# Design review: a minibinder against an epoxide hydrolase domain

The site posed a problem of mixed chemistry: one small protein had to cover nonpolar side chains interspersed with arginines, across helices, loops and strands. The target was a limonene-1,2-epoxide hydrolase domain-containing protein from Actinomycetes, and the binder was a 64-residue helical minibinder. All structures and binding outcomes described here were computed rather than measured.

Target sequence: MTNPSEVVLALLRATETLDEAAVVRHMGEKVVWRNMPFPAARGKKTVERHLGLMNRAVTGVEVRVHHIAATGNVVLTQRTDVIRRGGFEAAFWVCGTFVVKDGKVVLWRDHYDHAYVAGAFLKGLAKLALGALRKAVFAQPVGR

Starting binder sequence: MSERKMKARIFYAFVYAMAVLQGEKEEGTKLVGEMIEFFDEEPEIDELLMEEDEKLEDKLINGN

Modelled complex:
């Protein structure tokens, strides 16, 4: 029997590939994925569609697992998830609950503070805007 | 306008701003358009479906 924590870690590593088919291969047919702002997604095909949309919005995903623990087939993670698109970056804290059955994830439920996430996005946008402004102002020679 | 639709519009604005600030306005417009169509194509989640999701989650986590 496959270790539930190792199944979850494999699924999370797959998210970093931006290949939604690779992610859903770790899921059971009746998987439930709870993630905001979208409603819960039920079934591998729906999860794959949701992941596909999200993957088109980004060029990088990094999952930093700080702690992982299992009680039977229930796995808990404490993570920092990072999303990137070009020079944009947003990082936010996540606690996840997973259930593993027959070597497959059947529940993936993430908990995060939406105000924190919005703040992380605003910070990422501000850094992009400041970088663009500095490039326009300080890279131009003063002359003539 | 429902709270869910308002949150989605805020998210679209973030995605669009992210693209425009990197000189990707055309791709940002296309991406936001796909997101809008995605929400229009997903069935509205009613209260009963949310309750069934919560019951299923409790069963998966706690057994039975």
């Amino acid at each position: 029997m496959t270790n539930p924590s190792e199944v979850v870690l494999a699924l999370l590593r797959a998210t970093e590939t931006l290949d939604e088919a690779a992610v859903v291969r770790h899921m059971g047919e009746k998987v439930v994925w709870r993630n905001m702002p979208f409603p819960a997604a039920r079934g591998k095909k729906t999860v794959e569609r949701h992941l596909g949309l999200m993957n088109r919005a980004v060029t990088g995903v990094e999952v930093r697992v700080h702690h992982i623990a299992a009680t039977g087939n229930v796995v808990l993670t404490q993570r920092t998830d990072v999303i990137r698109r070009g020079g944009f970056e947003a990082a936010f804290w996540v606690c996840g609950t997973f259930v593993v059955k027959d070597g497959k994830v059947v529940l993936w439920r993430d908990h995060y503070d939406h105000a924190y996430v919005a703040g992380a996005f605003l910070k990422g946008l501000a850094k992009l805007a400041l970088g663009a402004l500095r490039k326009a102002v300080f890279a131009q020679p003063v002359g003539r | 306008m429902s709270e869910r639709k308002m949150k989605a519009r805020i998210f679209y604005a973030f995605v669009y701003a992210m693209a425009v600030l990197q000189g990707e306005k055309e791709e940002g417009t296309k991406l936001v358009g796909e997101m809008i169509e995605f929400f229009d194509e997903e069935p509205e989640i009613d209260e009963l479906l949310m309750e069934e999701d919560e019951k299923l989650e409790d069963k998966l986590i706690n057994g039975n």

In the starting model, the binder's first helix laid Phe14, Ala17 and Leu21 against a nonpolar helical face of the target, from Ala118 to Ala129. Its second helix ran past target Arg56, Leu53 and Arg49, crossed the loop around target Phe38 and reached the strands. Each variant was made from, and compared with, the best design so far, called the template.

## Asp53 to Trp

In this binder, Asp53 to Trp was predicted to reduce binding sharply. The aspartate, on the second helix, had touched target Ala40 and formed a salt bridge with target Arg42. The variant could not be placed reliably on the target, so poor accommodation of the bulky indole was only an inference. The template kept Asp53.

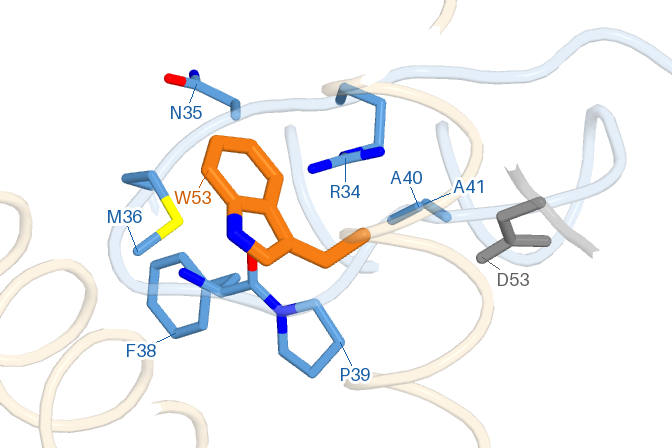
Asp53 to Trp, overlaid on the template's pose, with the old side chain in gray, the new in orange, and target residues including Arg34, Pro39 and Ala40 in blue. Each close-up shows one of several predicted models, with close polar atoms joined by dashes; some don't hold up in repeat predictions, and the text doesn't count them.

## Leu21 to Val

The Leu21 to Val variant's computed affinity was on par with the template's. Leucine had reached target Leu125, Leu128 and Ala129 from the first helix, whereas the shorter valine met only Leu128. Full coverage of this patch seemed dispensable, though a new contact between binder Phe11 and target Phe38 may have compensated. The edit was not retained.

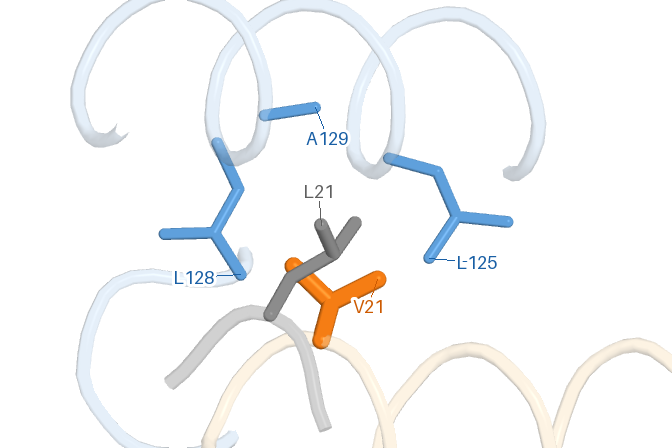
Leu21 to Val beside target Leu125, Leu128 and Ala129.

## Phe39 to Met and Ile61 to Val

Phe39 to Met with Ile61 to Val was modelled as probably indistinguishable from the template. On the second helix, methionine preserved the contact with target Phe38 and added Pro39. Valine gave up isoleucine's packing against target Thr97 and Leu107 and only grazed Val74 and Val99. The edits could have been neutral or offsetting, and neither was kept.

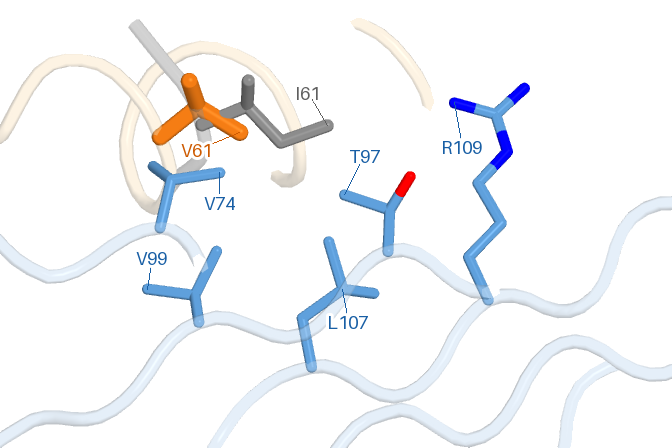
Ile61 to Val near target Val74, Thr97, Val99 and Leu107.

## Glu57 to Ile

Swapped into the template, Glu57 to Ile boosted predicted binding. The glutamate, late in the second helix, had formed salt bridges with target Arg34 and Arg109 and rested against Leu107. Isoleucine packed against the same residues without a charge, suggesting that this strand surface, including the arginines' hydrocarbon stems, suited nonpolar cover. Binder Ala8 and Phe11 also gained contact with target Phe38. This variant became the template.

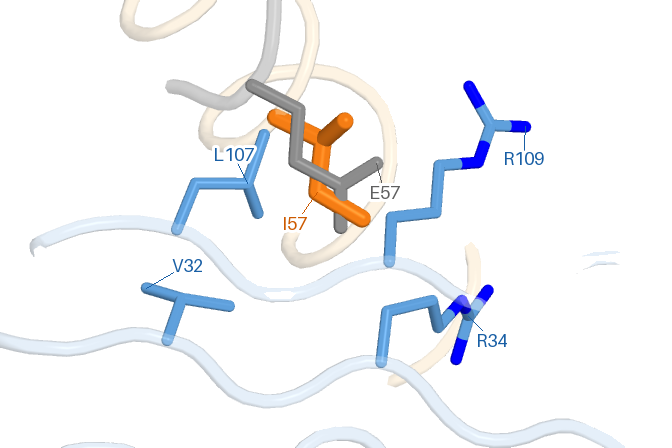
Glu57 to Ile among target Val32, Arg34, Leu107 and Arg109.

## Leu21 to Phe

Carrying Leu21 to Phe, the modelled complex appeared less stable than the template's. The ring retained target Leu125 and Leu128 but lost Ala129, and binder Ile61 parted from target Thr97. Valine had also lost Ala129 without penalty, so the ring's size or shape was the likelier cause. Leucine stayed.

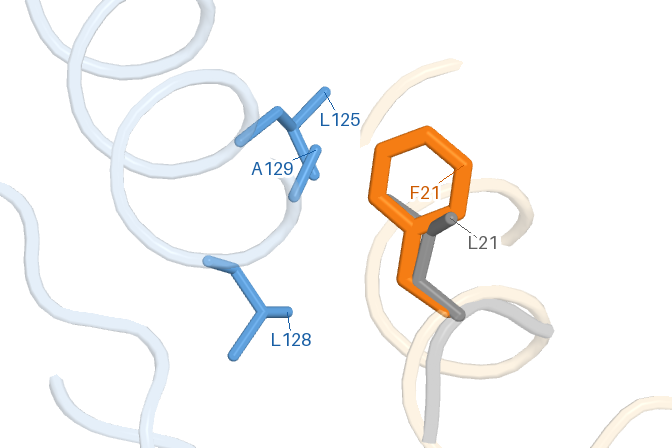
Leu21 to Phe beside target Leu125, Leu128 and Ala129.

## Ala19 to Phe

Ala19 to Phe seemed to do nothing for predicted binding. The first-helix alanine had scarcely reached target Arg85, while phenylalanine lay against both Arg85 and Ala57. Meanwhile, binder Glu27 switched its salt bridge from target Arg56 to Arg85, and hydrogen bonds to target Ala40 and Arg42 disappeared. Gains and losses may have balanced, and the template was unchanged.

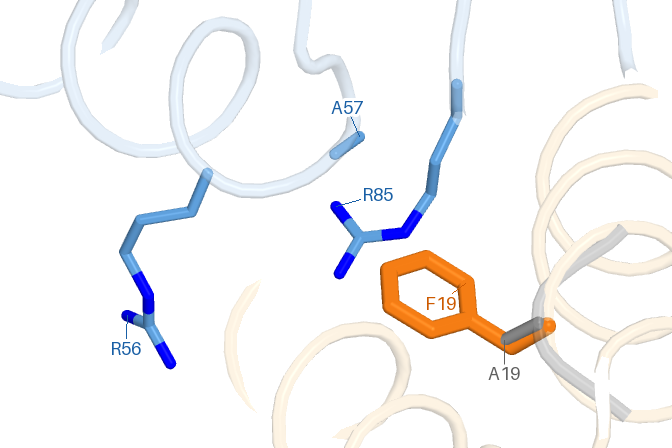
Ala19 to Phe near target Arg56, Ala57 and Arg85.

## Phe39 to Tyr

In this binder, Phe39 to Tyr reduced predicted binding. Phenylalanine had contacted target Phe38 and His50; tyrosine kept both, added Pro39 and hydrogen-bonded to His50. These local gains did not explain the decline. The cost may have arisen elsewhere in this template, where binder Arg4 and Ala8 lost contacts along target Met36 and Pro37. The edit was dropped.

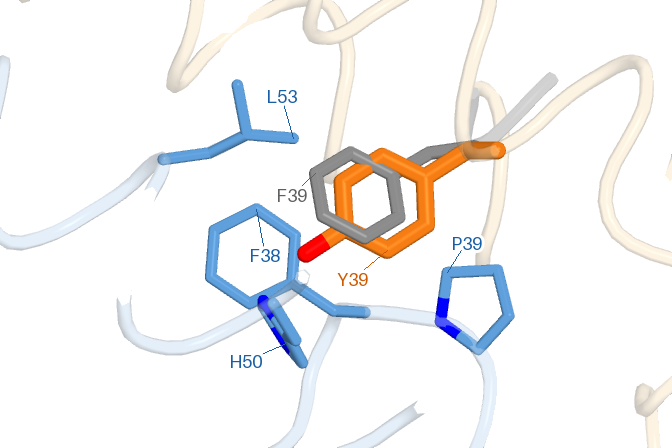
Phe39 to Tyr among target Phe38, Pro39, His50 and Leu53.

## Ala8 to Ile

The Ala8 to Ile variant's computed affinity was about level with the template's. Both side chains met target Pro37 and Phe38 from the first helix, so the added bulk found no new partner. Elsewhere, packing against target Met54 and Val74 appeared while hydrogen bonds to target Ala40 and Arg42 vanished. Alanine was retained.

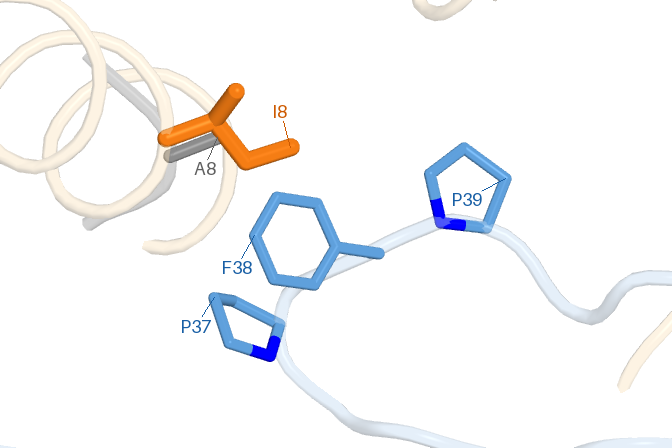
Ala8 to Ile beside target Pro37, Phe38 and Pro39.

## Phe14 to Met

Phe14 to Met was flagged in the prediction as probably looser than the template. The first-helix ring had spanned target Ala118, Phe121, Leu122 and Leu125, but methionine reached only Ala118 and Phe121. In this setting, the flexible chain apparently covered the nonpolar face less well than a broad ring. Phe14 remained.

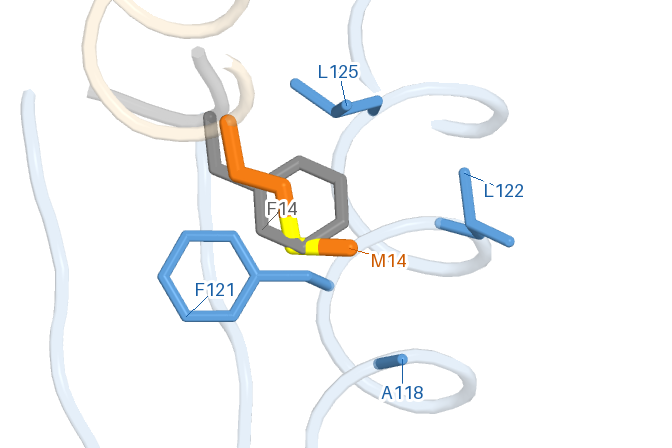
Phe14 to Met facing target Ala118, Phe121, Leu122 and Leu125.

## Glu34 to Gly

Introduced into the template, Glu34 to Gly impaired predicted binding. Glutamate's salt bridge with target Arg56 gave way to a faint contact with target Leu53, and binder Glu27 also lost its bridge to that arginine. Lost charge pairing was a plausible cause, although glycine might also have destabilized the second helix. The edit was discarded.

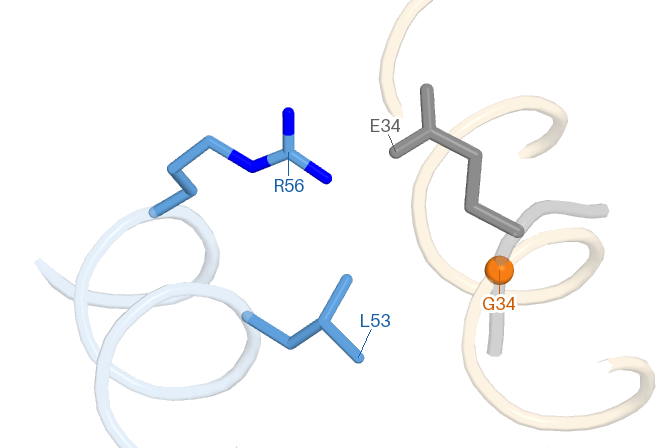
Glu34 to Gly near target Leu53 and Arg56.

## Pro43 to Phe

With Pro43 to Phe, the modelled complex appeared more stable than the template's. Proline had made no consistent contact, whereas phenylalanine settled against target Pro37, Phe38 and Pro39. Binder Arg4 also gained a hydrogen bond to the backbone of target Phe38. Aromatic rings pack well against prolines, and removing a proline may also have steadied the second helix. The edit joined Ile57 in the template.

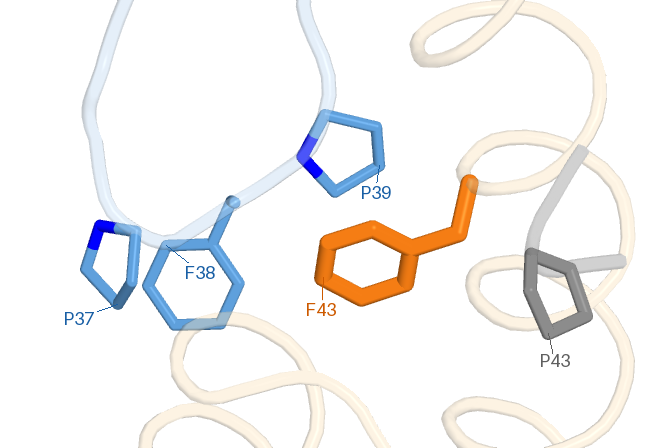
Pro43 to Phe beside target Pro37, Phe38 and Pro39, with the earlier binder overlaid on the new pose.

## Lys7 to Leu

Lys7 to Leu seemed to hurt predicted binding badly. The first-helix lysine had lain against target Pro37 and His114 and hydrogen-bonded to the histidine. Leucine kept the packing and added target Phe38, but could not form that bond, and binder Arg4 lost its bond to the target Phe38 backbone. Extra nonpolar contact was apparently a poor substitute for these polar links. Lysine stayed.

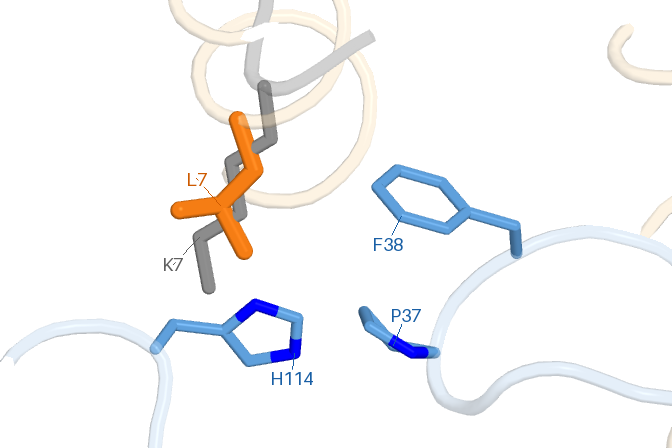
Lys7 to Leu near target Pro37, Phe38 and His114.

## Lys30 to Asp

In this binder, Lys30 to Asp greatly reduced predicted binding. The second-helix lysine had only brushed target Arg56, and the variant yielded no dependable bound arrangement. The contacts did not explain this, since an acid near arginine would ordinarily look favorable. The template kept Lys30.

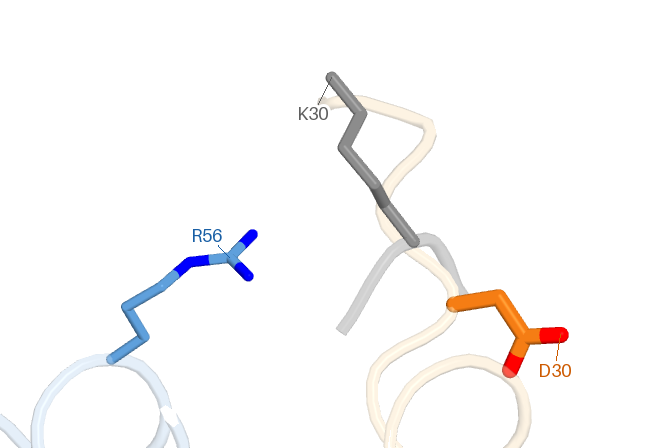
Lys30 to Asp near target Arg56.

## Arg4 to Phe

The Arg4 to Phe variant's computed affinity fell far below the template's. Despite lying near the like-charged target Arg34, this first-helix arginine had packed against target Met36 and Pro37 and hydrogen-bonded to the backbone of Pro37 and Phe38. A phenyl ring cannot donate such bonds, a plausible explanation, though the variant's placement was too uncertain to check it. The edit was dropped.

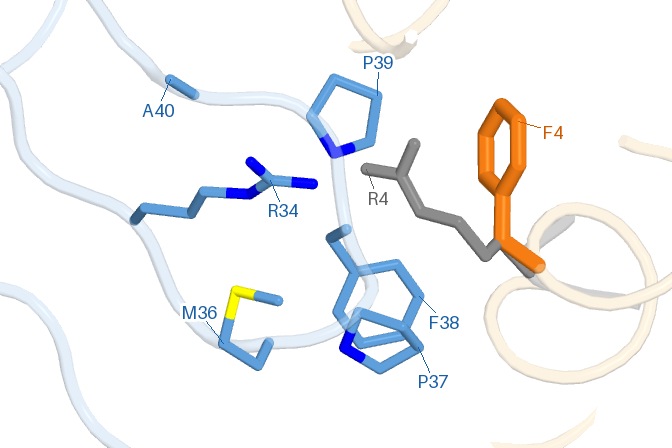
Arg4 to Phe beside target Arg34, Met36, Pro37 and Phe38.

## Phe14 to Met and Phe39 to Tyr

Phe14 to Met with Phe39 to Tyr was predicted to be probably no different from the template. This time methionine kept the ring's whole footprint, including target Leu122 and Leu125. Tyrosine retained target Pro39 and His50 but lost Phe38. Each edit alone had fared worse before Phe43 was introduced, so either the newer template or the pairing may have changed their effects. Neither was adopted.

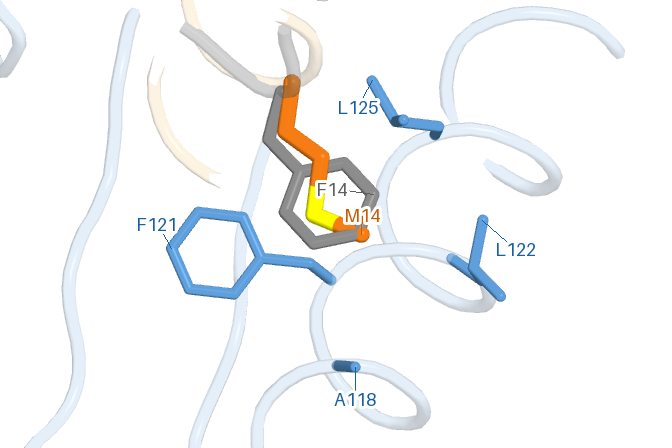
Phe14 to Met in the paired variant, facing target Ala118, Phe121, Leu122 and Leu125.

## Ala8 to Met and Asp53 to Gln

Swapped in together, Ala8 to Met and Asp53 to Gln boosted predicted binding. Methionine reached target Pro37 as well as the Phe38 that alanine had touched. Glutamine gave up aspartate's salt bridges with target Arg34 and Arg42, and lay against Val32 and Arg42. Nearby, binder Asp46 gained contact with target Ala40, and binder Met50 with target Arg34. Broader packing may have outweighed the lost charge pairs, but neither edit could be credited alone. Both entered the template.

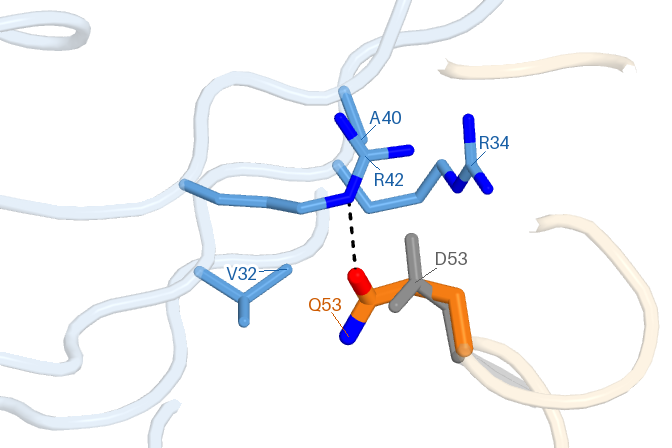
Asp53 to Gln among target Val32, Arg34, Ala40 and Arg42.

## Phe39 to Met

Carrying Phe39 to Met, the modelled complex appeared about as stable as the template's. Methionine held target Pro39 and His50 but let go of Phe38 and Met54, while binder Met8 gained contact with target Pro39. An aromatic ring thus seemed optional at this position. The template was unchanged.

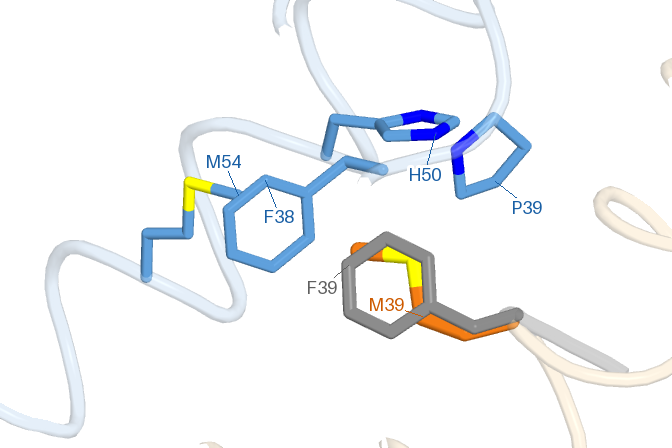
Phe39 to Met among target Phe38, Pro39, His50 and Met54.

## Lys7 to Leu and Gln53 to Asp

Lys7 to Leu with Gln53 to Asp seemed to hurt predicted binding severely. Leucine again added target Phe38 while forfeiting the hydrogen bond to His114. Aspartate restored the salt bridge with target Arg42 but lost glutamine's packing there and against Val32. Given its earlier result, Leu7 could have accounted for the decline, leaving the reversion's share unknown. Neither edit was kept.

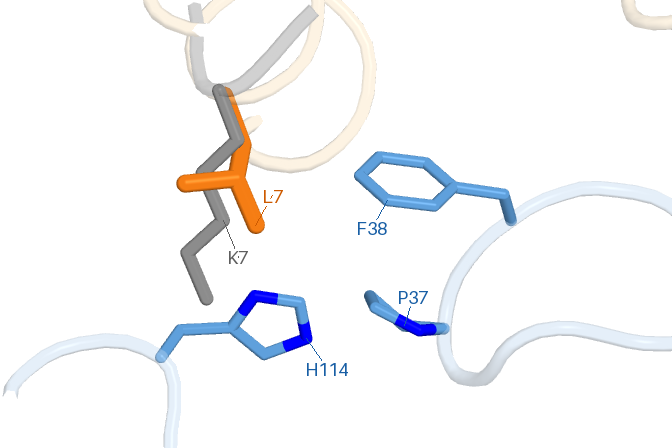
Lys7 to Leu in the paired variant, near target Pro37, Phe38 and His114.

## Glu27 to Ala and Phe39 to Arg

In this binder, Glu27 to Ala with Phe39 to Arg reduced predicted binding steeply. Glu27, early in the second helix, had only skimmed target Arg85, whereas Phe39 had nestled among target Phe38, Pro39, His50 and Met54. No trustworthy bound model emerged. Placing a charge in that largely nonpolar setting was the likelier problem, but the edits were not separated. Both were discarded.

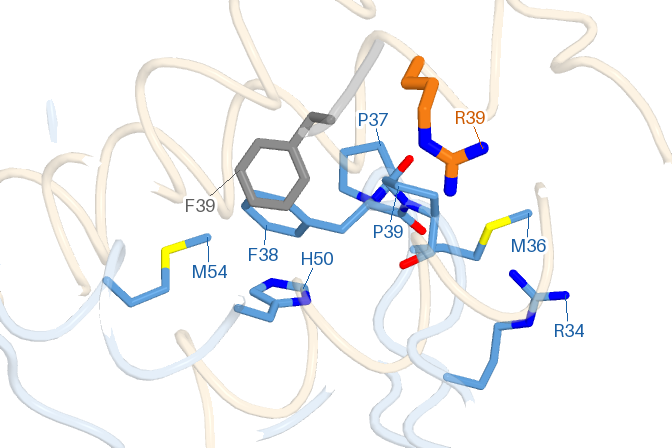
Phe39 to Arg, overlaid on the template's pose, near target Phe38, Pro39, His50 and Met54.

## The final design and the target's preferences

The best design combined Ala8 to Met, Pro43 to Phe, Asp53 to Gln and Glu57 to Ile. Its predicted binding was far better than the starting binder's, and its interface was modelled with confidence.

Final binder sequence: MSERKMKMRIFYAFVYAMAVLQGEKEEGTKLVGEMIEFFDEEFEIDELLMEEQEKLIDKLINGN

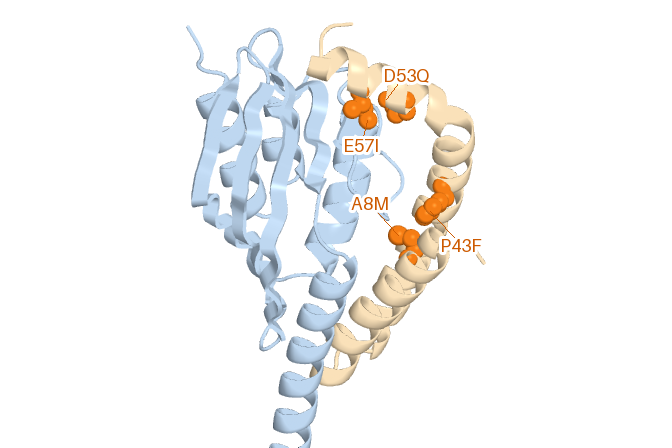
The final complex, with the target in pale blue, the binder in pale orange and the side chains that differ from the start as orange spheres.

Around the target's Pro37 to Pro39 loop, the predictions favored hydrogen-bond donors alongside nonpolar packing. Binder Arg4 bonded to the loop's backbone and binder Lys7 to target His114, while binder Met8, Phe39 and Phe43 covered the loop. Against the strands, they favored nonpolar Ile57 over glutamate and, in company with Met8, neutral Gln53. Acidic Glu34 was nevertheless preferred to glycine opposite target Arg56, so salt bridges had to be judged individually.

On the target's nonpolar helical face, the predictions supported a broad hydrophobic side chain at binder position 14, most dependably phenylalanine, and an aliphatic one at position 21. They disfavored nonpolar replacements for binder Arg4 and Lys7, phenylalanine at 21, aspartate at 30, glycine at 34, tryptophan at 53 and probably arginine at 39. Methionine at 14 and tyrosine at 39 were tolerated only together on a later template, and offered no predicted gain.